Researcher: The target is a STAS/SEC14 domain-containing protein, possibly just one domain of it. What is the site like?

Modeller: It is a largely hydrophobic helical surface, with loops and polar residues along its edge. All structures and binding outcomes here are computational estimates, and none has been measured.

Researcher: The target sequence is MNNENPRIEWSQISGKECLRFIFGERLTVKEAEVAISEWRKAFQSRIDKSIILIWDCNKMKGYDSDARVKWTEALKEMKSQIDSIWLISESQIIRMGASVMGFFTSLEIKAISSEAEIAV

The starting design, a two-helix minibinder, is SSSLRERMREIAEIAFSKLERLFRSGADDPNSDASAESDEEEARELKRAIEELKRLEAEERRA

Backbone model:
């Protein structure tokens, strides 16, 4: 059984399709590459749809610099199919990182402390 | 591209560096008492960088 993170699964909130990423404690560049490949395939299976991204980062304590670089490149690549992005973490530091990423990519990343705050 | 956008990118890179340093310092050094105070200072510097990014983004929107 492969314990690779993040796990990526389809879900729904209020009838809207979401692609949910469940991250572990640390995102390595190898994990990012695998996750991005799965993310790309998921978006391709819905080529004419805009998709809500949910990044469950509650276990996350950090990520590699190389992983962050690849993640921002993937965001730019797939930007046209992204409806909105929600990042969930009780860590203020992780949520602040989402703000920096949003400025860097010119995307709004809505960093929240609880999944209950998602409004669709 | 403009010098304002270049400055924003520079500040964002610095902010990422500070953030990623915080991730490394907290993970593998349970015996460092100085690490907690250094992390608080780094977090404050990160907040200041984010505030500057917000200010610069607002300025870019006016231009």
């Amino acid at each position: 059984m492969n314990n690779e993170n993040p796990r990526i699964e389809w879900s729904q909130i209020s009838g809207k399709e979401c692609l949910r990423f469940i991250f572990g404690e640390r995102l390595t560049v190898k994990e990012a590459e695998v996750a991005i490949s799965e993310w790309r395939k998921a978006f391709q299976s819905r080529i004419d749809k805009s998709i809500i991204l949910i990044w469950d980062c509650n276990k996350m304590k950090g990520y590699d610099s190389d992983a962050r670089v690849k993640w921002t490149e993937a965001l730019k690549e797939m930007k046209s199919q992204i409806d909105s992005i929600w990042l969930i973490s009780e860590s203020q530091i992780i949520r602040m990182g989402a703000s920096v990423m949003g400025f860097f990519t010119s995307l709004e990343i809505k960093a929240i402390s609880s999944e209950a705050e998602i409004a669709v | 591209s403009s010098s304002l956008r270049e400055r924003m990118r520079e500040i964002a890179e610095i902010a990422f560096s500070k953030l990623e340093r915080l991730f490394r310092s907290g993970a593998d050094d349970p015996n460092s008492d100085a690490s907690a105070e250094s992390d608080e200072e780094e977090a404050r510097e990160l907040k200041r960088a984010i505030e500057e990014l917000k200010r610069l983004e607002a300025e870019e929107r006016r231009a």

Step one: would E13W, L22F and I50L strengthen the binder's grip?

Modeller: No, the predicted grip is far weaker. Binder E13 originally rests on target F104, L22 on target I93, and I50 on target M96 and V100. The variant has no reliable placement, so no substitution can be singled out.

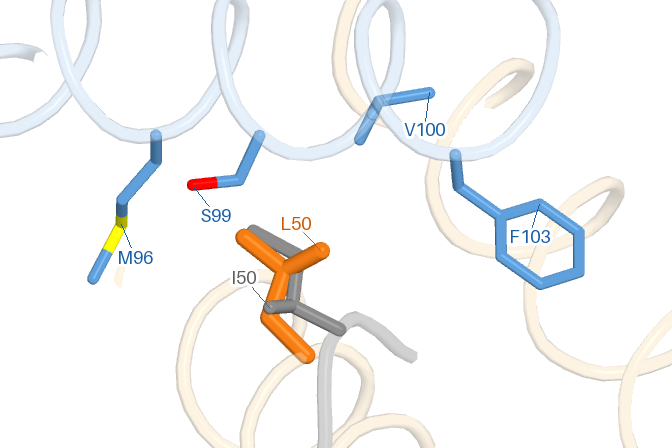
I50L near target M96, V100 and F103, with the old side chain gray, the new one orange and target residues blue. Only one of the repeated predictions is pictured each time, with dashes for its possible hydrogen bonds; the text follows the consensus of the predictions, so the two can differ.

Researcher: E13W, L19M and K47L: good idea or bad?

Modeller: Bad; predicted binding drops steeply. In the reference, our best design so far, L19 lies against target Y63, I93 and G97, while K47 grazes target M96. The model cannot place this variant either. E13W is common to both steps, but is never isolated.

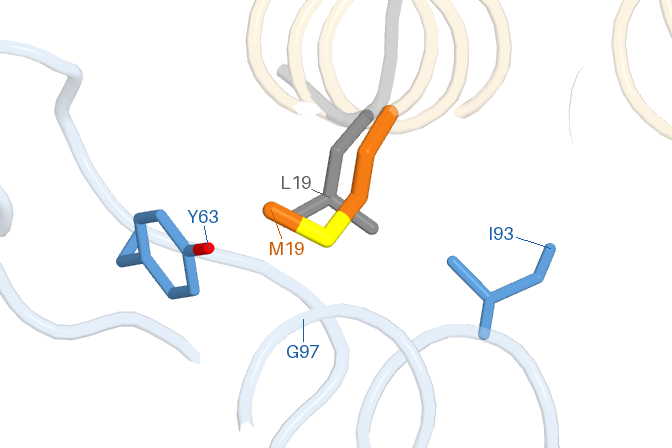
L19M near target Y63, I93 and G97.

Researcher: If the reference acquires L46N, which way does binding move?

Modeller: Far downward, most likely. Binder L46 covers target M96, and with asparagine no trustworthy complex emerges. A polar amide is presumably a poor partner for that greasy methionine.

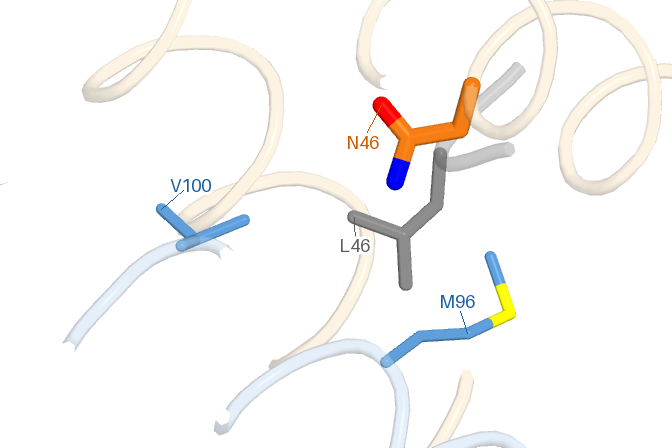
L46N near target M96 and V100.

Researcher: Is the A15V variant a weaker or stronger partner?

Modeller: Much weaker, the prediction says. Binder A15 sits against target V100, and valine leaves the docking uncertain. There may be no room for its branched side chain.

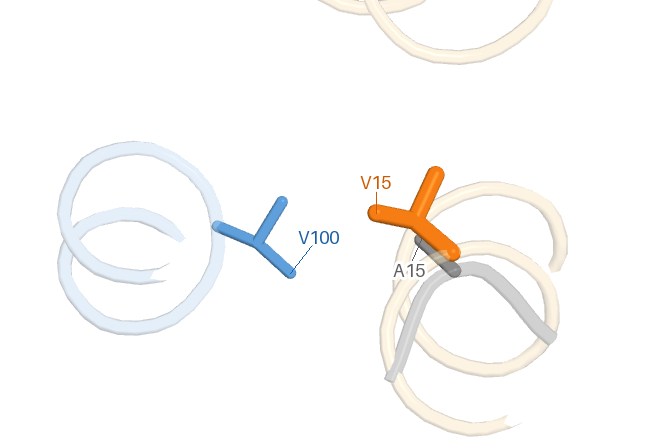
A15V near target V100.

Researcher: Would M8F, I11T and K47A tighten the grip?

Modeller: No, the modelled grip weakens sharply. Binder M8 and I11 have no lasting target contact, and K47 only brushes target M96, yet the variant finds no dependable position. The contacts don't explain it.

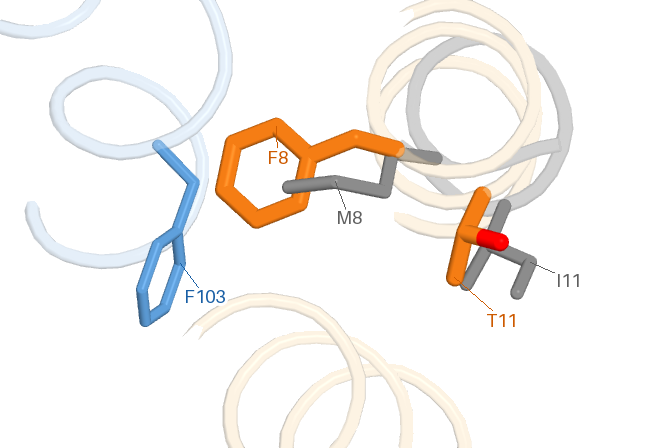
M8F and I11T near target F103.

Researcher: Are M8F, E13Q and R62A a good idea?

Modeller: No, predicted binding drops. The new F8 skims target F103, Q13 gives up the contact with target F104, and binder position 62 stays clear of the target. The lost contact may matter, but the effects can't be separated.

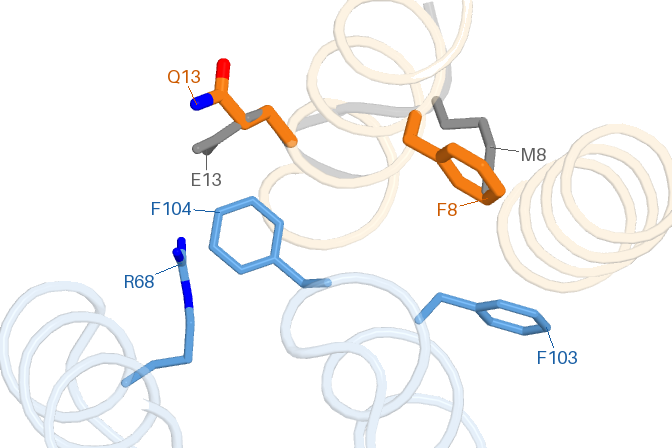
M8F and E13Q near target R68, F103 and F104.

Researcher: Where would L19T take binding?

Modeller: Upward, by the prediction, so this becomes the reference. Leucine presses on target Y63, I93 and G97, whereas threonine only grazes them. The smaller side chain may let the helix settle more comfortably.

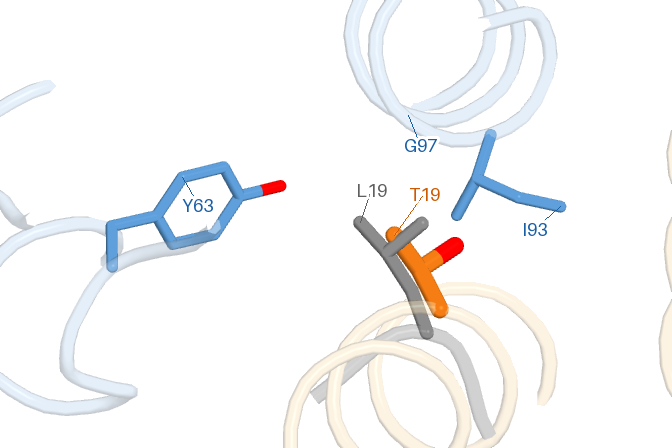
L19T near target Y63, I93 and G97.

Researcher: Do E13D, E20F and L22T make a weaker or stronger partner?

Modeller: Far weaker, as modelled, with no credible binding arrangement. In the reference, E20 hydrogen-bonds to target S65 and forms a salt bridge with target R68; phenylalanine can do neither. L22T also shrinks the side chain covering target I93, and E13D alters a faint contact with target F104, so the cause may be shared.

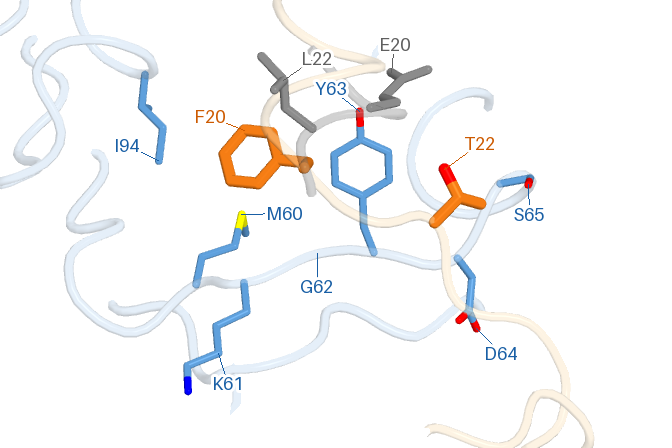
E20F and L22T near target G62, Y63, S65 and I94.

Researcher: Would P30G, N31G and E57Q strengthen the grip?

Modeller: Yes, predicted binding strengthens, and all three carry forward. Binder loop positions 30 and 31 have no steady target contact before or after, and Q57 leans on target F103 as E57 does. A more flexible loop or a neutral neighbour for that ring might help, but the contacts don't say.

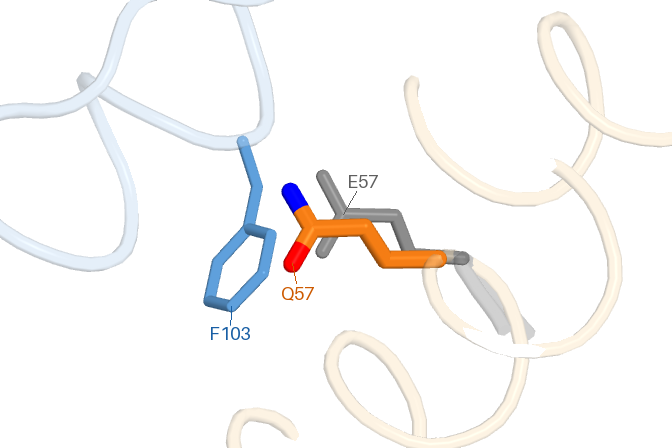
E57Q near target F103.

Researcher: E20Q, F23V and D28Y: good or bad for binding?

Modeller: Bad; computed affinity falls. Q20 hydrogen-bonds to target S65 and the Y63 backbone, but lacks the salt bridge to target R68. V23 keeps target I93 and I94, trading G62 and Y63 for K61. Y28 loses the hydrogen bond that D28 makes to target S91. Any of these losses could contribute.

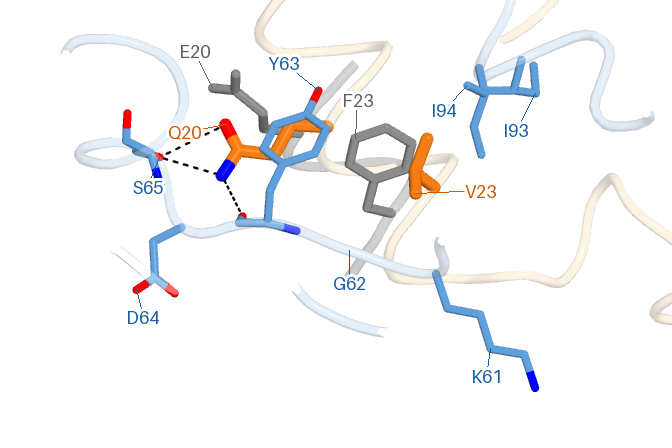
F23V and E20Q near target G62, Y63, S65, I93 and I94.

Researcher: Suppose the reference takes A12L. Which way does binding go?

Modeller: Steeply downward, the model suggests. Binder A12 touches only target F104, while leucine also reaches V100 and F103. Despite those added contacts, its bulk probably disturbs a close fit between the helices.

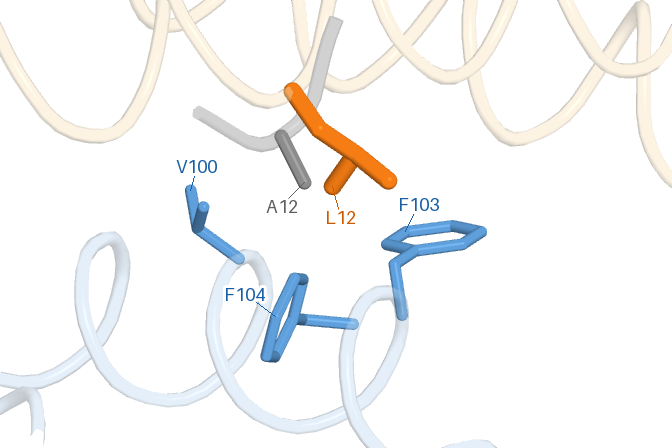
A12L near target V100, F103 and F104.

Researcher: Is M8F alone a weaker or stronger partner?

Modeller: Much weaker, in the prediction. Binder M8 just brushes target F103 in this reference, and with phenylalanine the placement becomes unreliable. So light a contact doesn't explain the size of the drop.

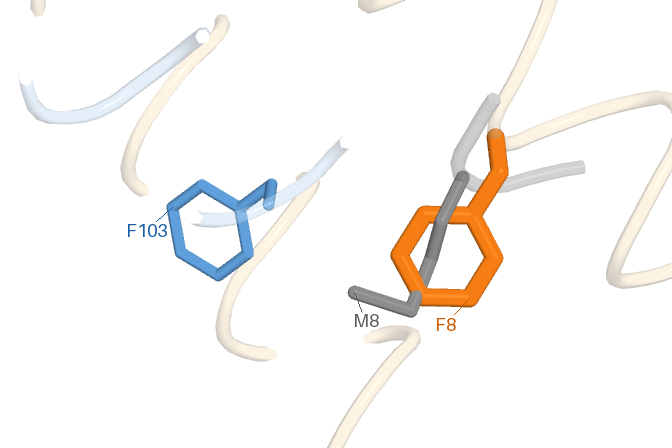
M8F near target F103.

Researcher: Would A12L, K47E and K54R improve the grip?

Modeller: No, it is expected to weaken greatly. L12 again spreads across target V100, F103 and F104. E47 adds a hydrogen bond to target Q92, but R54 loosens contact with target F103, and binder R9 leaves target F104. The companion substitutions don't rescue A12L.

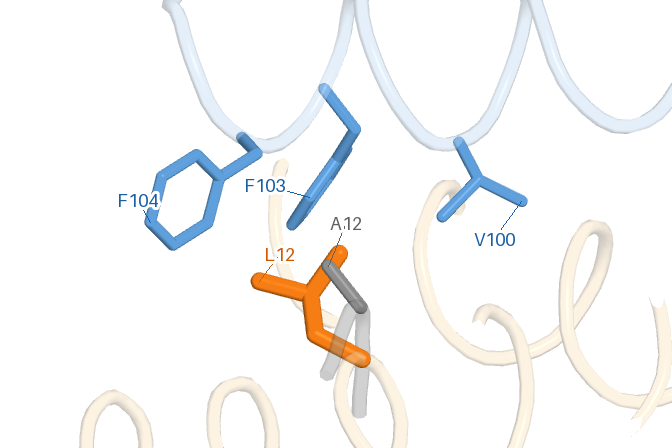
A12L near target V100, F103 and F104.

Researcher: Is D29E a good or bad idea?

Modeller: Neither, really. Predicted binding holds steady, and the reference keeps D29. This binder loop position retains its charge and has no persistent target contact either way.

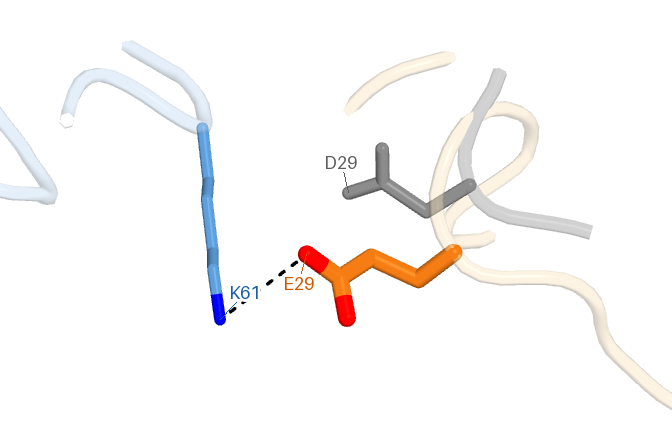
D29E near target K61.

Researcher: With F23L, A43R and R44Q, where would binding move?

Modeller: Upward, most likely, and this becomes the reference. L23 keeps all the phenylalanine's partners: target G62, Y63, I93 and I94. R43 adds contact with target I93, plausibly through its long hydrocarbon stem, while position 44 stays off the interface. The credit belongs to the set.

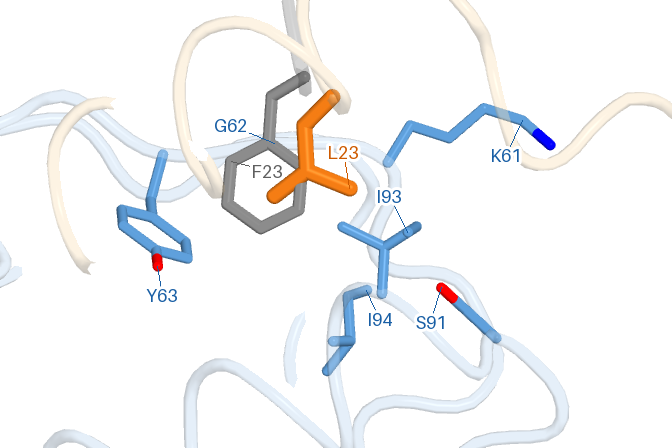
F23L near target G62, Y63, I93 and I94.

Researcher: Is the variant with M8F, R24Q and S35A weaker or stronger?

Modeller: Weaker, the model indicates. F8 now lies against target F103, but binder R5 loses its hydrogen bonds to target S106 and the F103 backbone, perhaps a poor trade. Q24 grazes target R26, and binder position 35 stays out of contact.

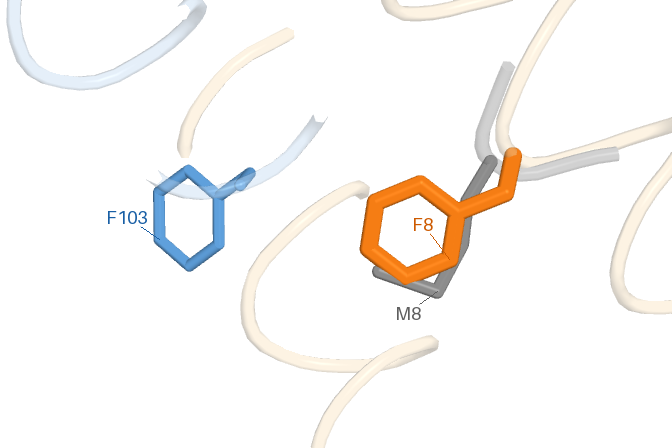
M8F near target F103.

Researcher: Would A12D, E20Q and K54E strengthen the grip?

Modeller: No, the predicted grip is far weaker. D12 gains a salt bridge with target R68, but puts a charge against hydrophobic V100 and F104. Q20 loses its links to target S65 and R68, while E54 still meets target F103. Binder F16 slips off target V100 and binder R5 loses its hydrogen bonds, suggesting the first helix shifts.

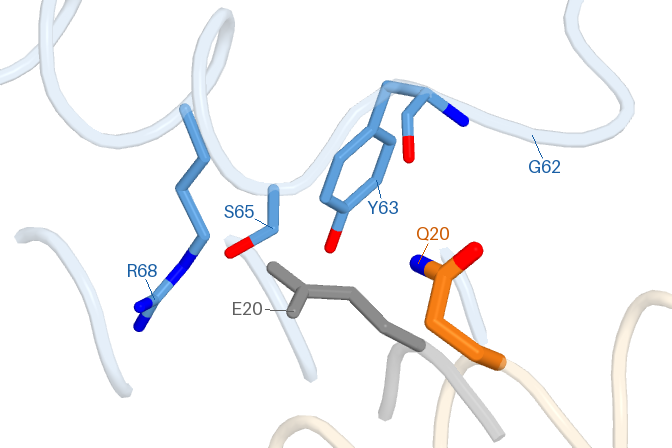
E20Q near target G62, Y63, S65 and R68.

Researcher: Which design is best overall?

Modeller: The one combining L19T, F23L, P30G, N31G, A43R, R44Q and E57Q. Its modelled interface is confident, and it is predicted to bind far better than the start.

Its sequence is SSSLRERMREIAEIAFSKTERLLRSGADDGGSDASAESDEEERQELKRAIEELKRLQAEERRA

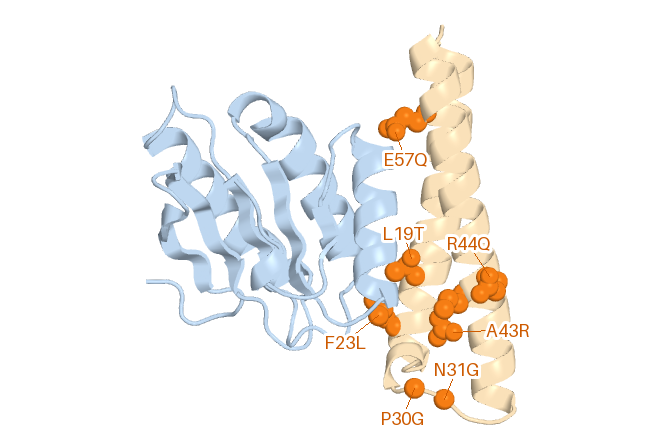
The final complex, with the target pale blue, the binder pale orange and side chains that differ from the start as orange spheres.

Researcher: What does this target want from a binder?

Modeller: The predictions favor close hydrophobic cover. Binder F16 spans target R68, V100, M101 and F104; L22 and L23 cover target I93; and L46 and I50 cover target M96. Binder L53, K54 and Q57 flank target F103. Small side chains suit the close approaches: alanine at binder positions 12 and 15, and threonine over leucine at 19.

Around the edge, the favored design keeps polar links from binder E20 to target S65 and R68, binder D28 to target S91, and binder R5 to target S106 and the F103 backbone, though none is tested alone.

The predictions argue against extra bulk at binder positions 12 and 15, phenylalanine at 8 and a polar amide at 46. On this surface, they favor a good fit over simply adding contacts.